The target was a bacterial alpha-L-rhamnosidase N-terminal domain-containing protein, possibly just one domain of it.

Target sequence: MGDGPDARPTHRIELTLHRPRYALYWGIRPTLVIGERGQPAQWGVGTWQVAAEENVTVGAYLFNRVWRFGQADVALEPQHAPALAYRAPALPFLRGRIRASAPG

Starting nanobody, numbered sequentially along the chain: QVQLQESGGGLVQPGGSLRLSCAASGSIRLVLRMGWYRQAPGKQREQVATINFAGRTKYADSVKGRFTISRDNAKNTVYLQMNSLKPEDTAVYYCNAIVYTLNYENVESWGQGTQVTVSS

All structures were models, and every effect on binding was predicted from them rather than measured.

Round 1 combined R56W in CDR2 with I98Q in CDR3, and ranked far worse than the starting design. Binder R56 had formed a salt bridge with target D73, whereas the tryptophan lay against target A75. The glutamine lost the isoleucine's packing on target E36. Nearby, binder N52 moved its hydrogen bond from target D73 to T57, and binder F53 left target A60 and Y61. Weaker pairing with these acids was a plausible cause, though the mutations could not be judged separately.

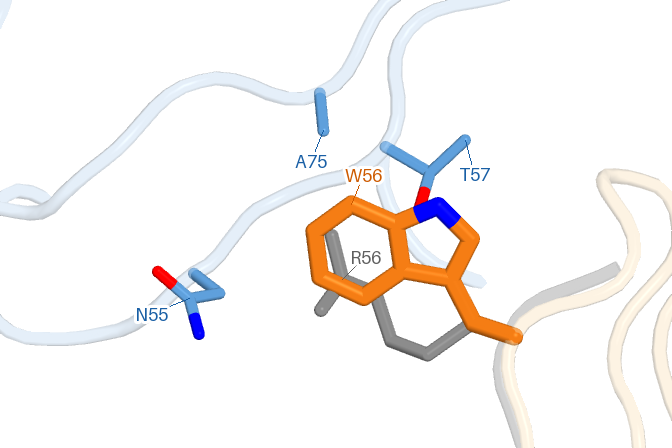
R56W near target N55, T57 and A75, with the old binder overlaid on the new pose; old side chains are gray, new ones orange and target residues blue. Throughout, dashed lines are the polar contacts of just the one model drawn; the discussion ignores those that don't recur across predictions.

Round 2 made L32D in CDR1, which was predicted to destabilize the complex severely. The leucine had rested against target V33, R37 and G38, and the variant could not be placed with confidence. Despite the nearby arginine, this spot probably needed a nonpolar side chain, since shielding a carboxylate from water is costly.

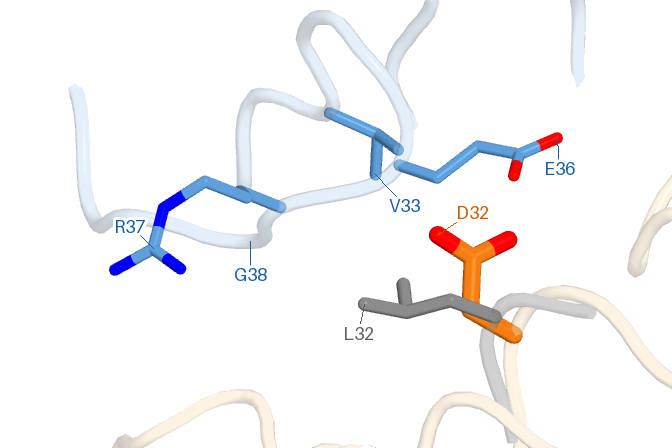
L32D overlaid on the earlier pose, beside target V33, E36, R37 and G38.

Y100W, in CDR3, ranked worse in round 3. The tryptophan kept the tyrosine's packing against target T31, G38 and Q39 and also reached P40. The contacts did not explain the loss, but a larger ring touching more of the target was no advantage here.

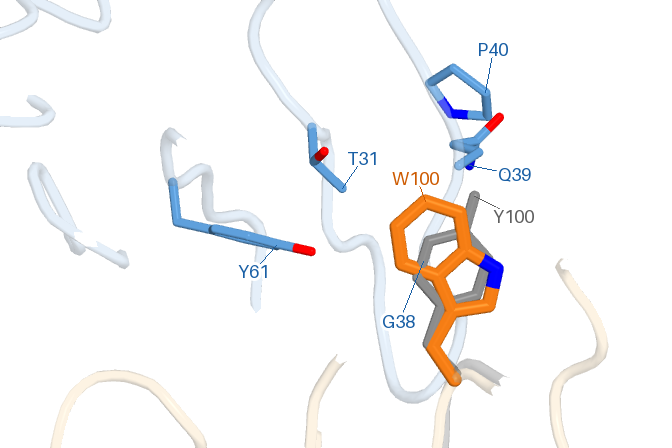
Y100W with target T31, G38, Q39, P40 and Y61.

In round 4, I98R was predicted to stabilize the complex, and the variant became the incumbent. The isoleucine had only packed against target E36, a loop residue. Arginine kept that packing and added a salt bridge, so a polar partner for the carboxylate probably suited the site better than hydrocarbon alone.

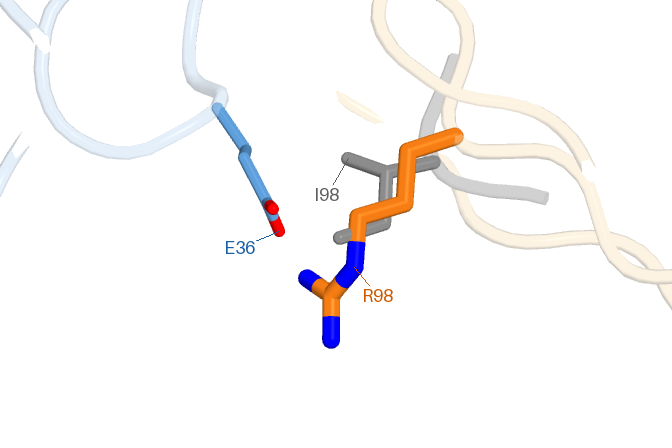
I98R beside target E36.

Round 5 paired L30I in CDR1 with N106E in CDR3 and was far inferior by the score. Binder L30 had packed on target Y61 and R68, while binder N106 had lain against target R37 and hydrogen-bonded to the backbone of G38. No reliable pose emerged. Glutamate lacks asparagine's amide donor and would bring a negative charge near target E36, but this round could not separate that from the altered branching at position 30.

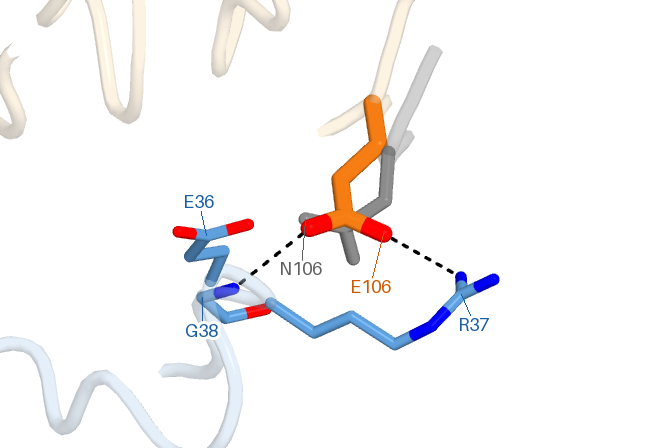
N106E with target E36, R37 and G38.

R33V in CDR1 and Y100Q together ranked worse in round 6. The valine still touched target E36 but could not form the arginine's salt bridge. The glutamine gave up packing on target T31 and Q39, stayed against G38, and hydrogen-bonded to the G38 backbone and to Y61. These new bonds apparently did not make up for what the pair had removed.

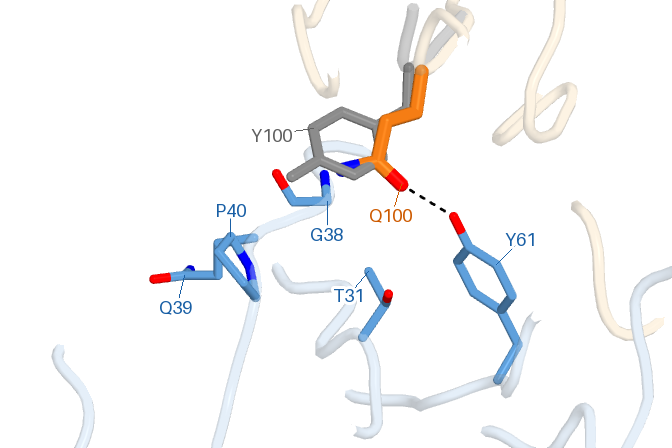
Y100Q among target T31, G38, Q39, P40 and Y61.

Round 7 tried F53L in CDR2 with R98E, and predicted a large destabilization. The phenylalanine had covered target V33, G59, A60, Y61, Q71 and D73, a patch formed mostly by strands, and the arginine had paired with target E36. The variant's placement was uncertain. Leucine would probably cover that patch less fully, and glutamate would face a like charge. Either could have been damaging.

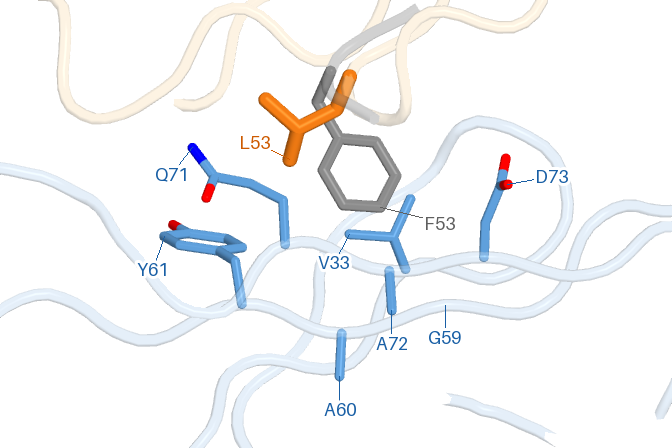
F53L overlaid on the earlier pose, with target V33, G59, A60, Y61, Q71, A72 and D73.

N52Y, in CDR2, was inferior by the score in round 8. The asparagine had hydrogen-bonded to target D73, while the tyrosine only grazed T57 and D73. Binder A54 and R56 picked up other contacts, but the short amide seemed a better fit to the aspartate than a bulky ring.

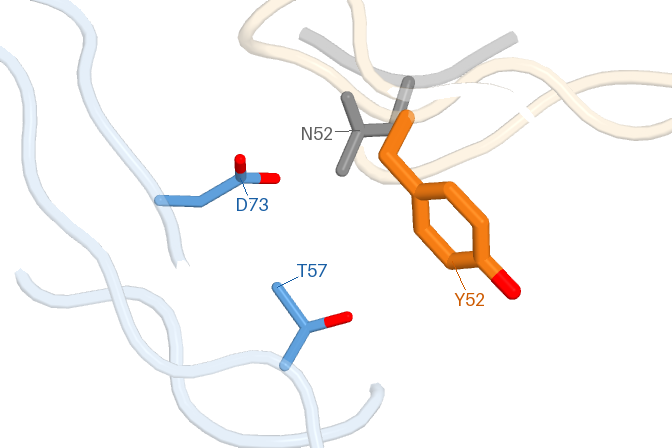
N52Y near target T57 and D73.

Round 9 combined R33G with Y100D and ranked worse. Glycine lost the salt bridge to target E36 and hardly reached that residue, while aspartate exchanged the tyrosine's packing for a hydrogen bond to target Y61. Binder R29 also rearranged, gaining contacts with target T31, Y61 and F63 but losing its backbone hydrogen bond to R68. As in round 6, positions 33 and 100 changed together, leaving their shares of the loss unknown.

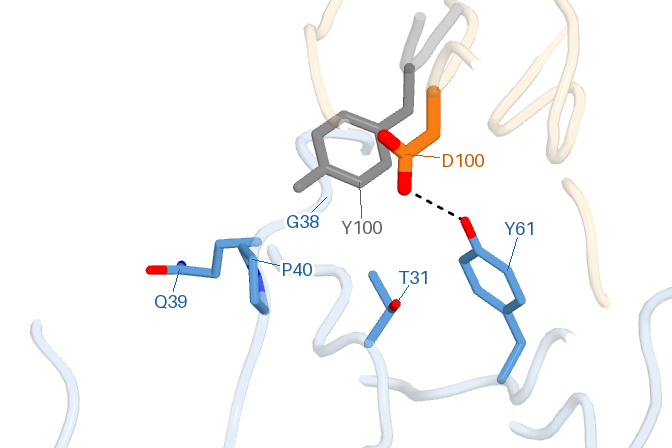
Y100D with target T31, G38, Q39, P40 and Y61.

In round 10, R56D with N106L was predicted to destabilize the complex greatly. No trustworthy pose was found. The aspartate would put a like charge where binder R56 had paired with target D73, and the leucine's side chain could not replace the asparagine's hydrogen bond to the target G38 backbone. Each mutation plausibly removed a useful polar match.

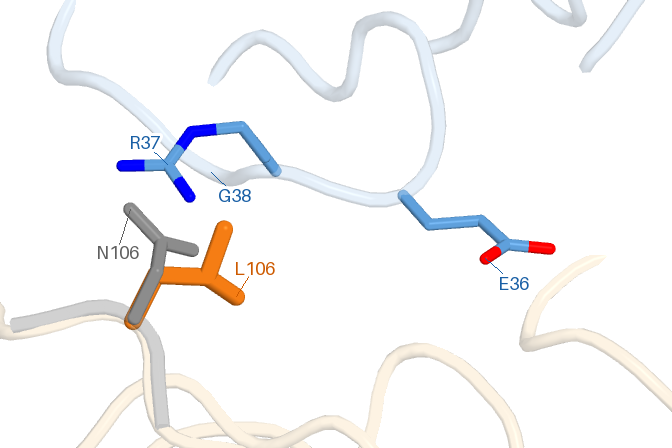
N106L overlaid on the earlier pose, near target E36, R37 and G38.

Round 11 brought R29E in CDR1 and G55D in CDR2, which ranked better and were both carried forward. The glutamate kept the backbone hydrogen bond to target R68, packed against Y61 and F63, and hydrogen-bonded to Y61. The aspartate formed a salt bridge with target R95, where the glycine had made no lasting contact. Binder L102 also met target F63, while binder F53 left target A60. Added negative charge may have suited this arginine-bearing surface, though neither mutation was tested alone.

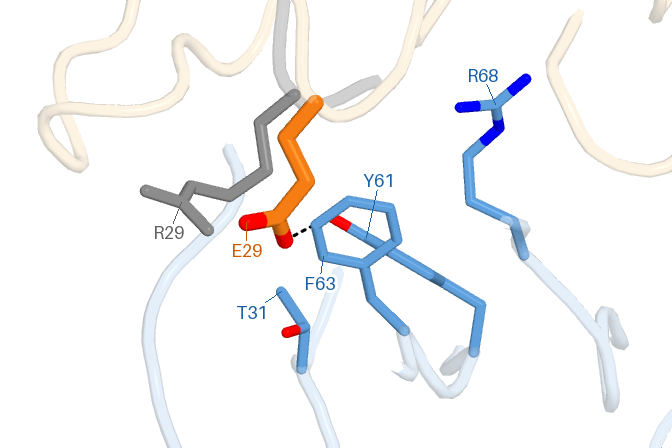
R29E with target T31, Y61, F63 and R68.

Y104G, in CDR3, left the ranking essentially unchanged in round 12 and was not kept. Neither tyrosine nor glycine made steady contact with the target, which probably explained why removing a whole ring mattered so little.

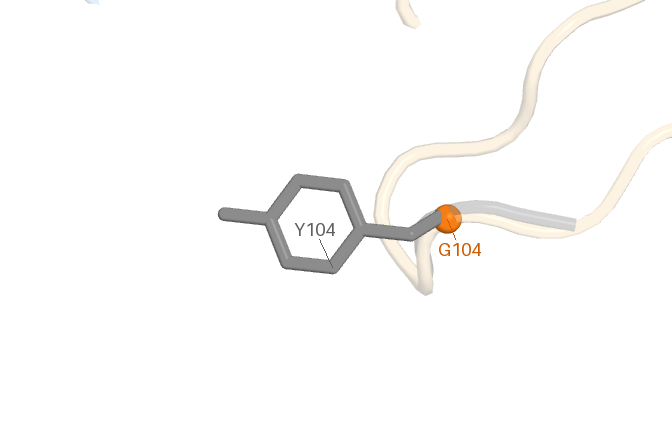
Y104G, with no target residue near enough to draw.

Round 13 paired R98K with L102Y in CDR3 and scored about level with the incumbent, which stayed. Lysine preserved the packing and salt bridge with target E36, and tyrosine lay against target F63 as leucine had. Each replacement appeared to do its predecessor's job.

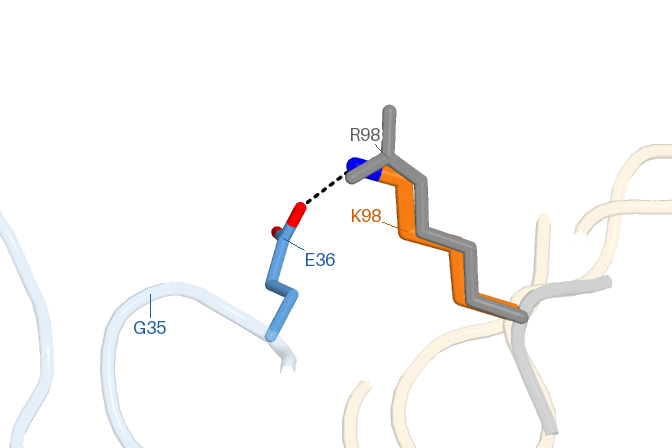
R98K beside target G35 and E36.

In round 14, V31I in CDR1 had no appreciable predicted effect and was set aside. Neither side chain engaged the target consistently, so the extra carbon apparently had nothing to pack against. Binder F53 lost contact with target Y61 without evident cost.

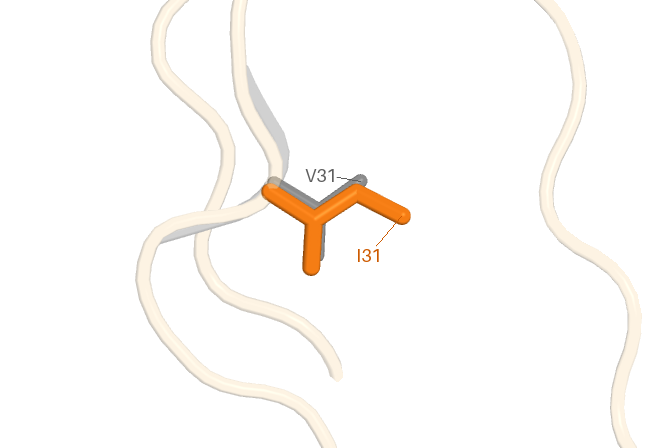
V31I, with no target residue within drawing range.

Round 15 made R33H and R98H together; the variant was superior by the score and became the incumbent. The histidines packed against target E36 without the salt bridges the arginines had made, and binder F53 regained target A60. The contacts did not readily explain the gain. Compact polar rings may have fitted around the glutamate with less crowding or mutual repulsion, and salt bridges there were evidently not required in the model.

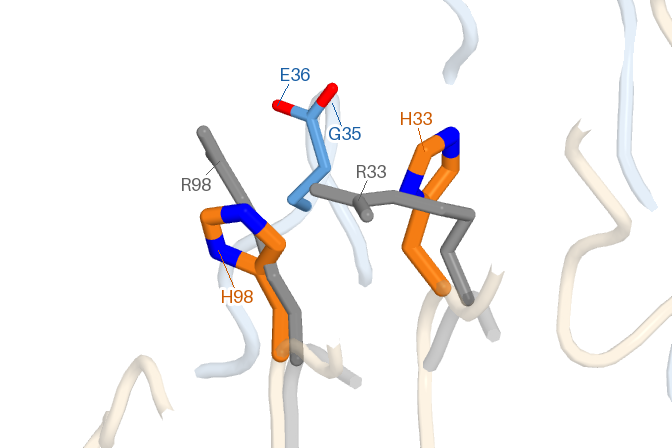
R98H and R33H near target G35 and E36.

E29R with L32N ranked far worse in round 16. The arginine kept the backbone bond to target R68 and the packing on F63 but lost Y61. The asparagine still touched target V33 and E36 and hydrogen-bonded to the E36 backbone, but lost the leucine's packing on R37. Together with L32D, this suggested that position 32 disfavored polar side chains, although the reversal at position 29 may have contributed.

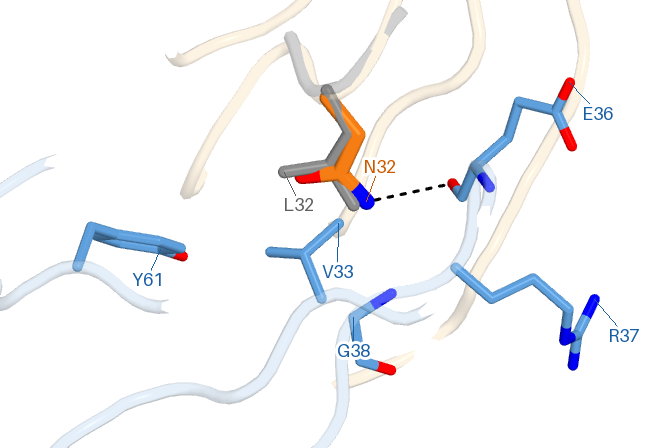
L32N among target V33, E36, R37, G38 and Y61.

Round 17 tested E29P, which ranked about the same as the incumbent and did not replace it. Proline retained the backbone bond to target R68 but gave up the contacts with Y61 and F63. Its neighbors may have compensated: binder L30 reached target F63, binder L32 reached target Y61, and the backbone of binder V31 bonded to target R68. Framework R71 of the binder also no longer sat near the like-charged target R95. An acid at position 29 thus seemed dispensable.

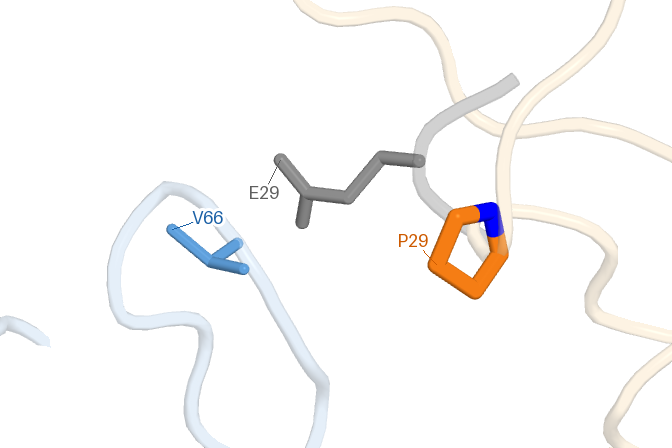
E29P near target V66, with the old binder overlaid on the new pose.

L30I with Y100A was roughly neutral by the score in round 18, and the incumbent remained. Isoleucine packed on target Y61 and R68 as leucine had, which pointed toward N106E as the likelier problem in round 5. Alanine lost the tyrosine's packing and merely brushed target Y61, while binder F53 gained target D73. The ring at position 100 therefore looked less important than its contacts implied, raising suspicion of the position 33 mutations in rounds 6 and 9.

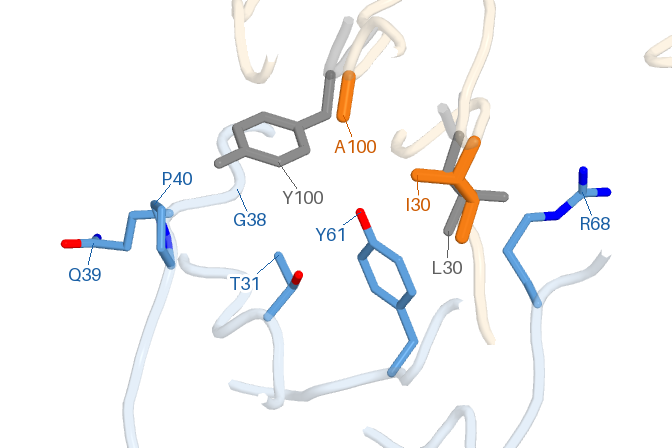
Y100A and L30I with target T31, G38, Q39, P40, Y61 and R68.

The best design was the one from round 15, carrying R29E, R33H, G55D and I98H relative to the start. It ranked far better than the starting nanobody, and its interface was modelled with confidence.

Final sequence: QVQLQESGGGLVQPGGSLRLSCAASGSIELVLHMGWYRQAPGKQREQVATINFADRTKYADSVKGRFTISRDNAKNTVYLQMNSLKPEDTAVYYCNAHVYTLNYENVESWGQGTQVTVSS

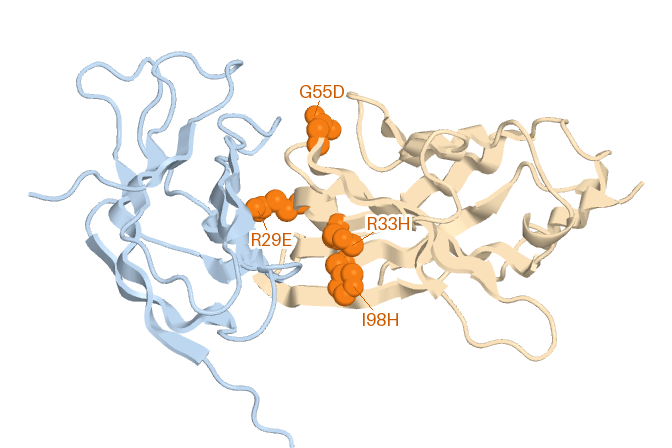
The final complex, with the target pale blue, the binder pale orange and side chains that differ from the start as orange spheres.

Overall, the predictions favored a nonpolar center with well-matched polar residues around it. At the center, binder L32 lay against target V33, E36 and R37, and binder F53 covered the patch around target G59 and Y61, with leucine or isoleucine at binder position 30 alongside. Target D73 was served by a short hydrogen-bonding amide at binder position 52 and a positive side chain at 56, target R95 by an acid at 55, and the target G38 backbone by asparagine at 106. Around target E36, histidines at binder positions 33 and 98 did best, ahead of arginines. Much of this evidence came from paired mutations, so individual contributions remained inferences.

The predictions argued against polar residues at binder position 32, tyrosine at 52 and tryptophan at 100, and more tentatively against acids at 56, 98 or 106 and valine or glycine at 33. They left room for variation at binder positions 29, 31, 102 and 104, and for alanine at 100.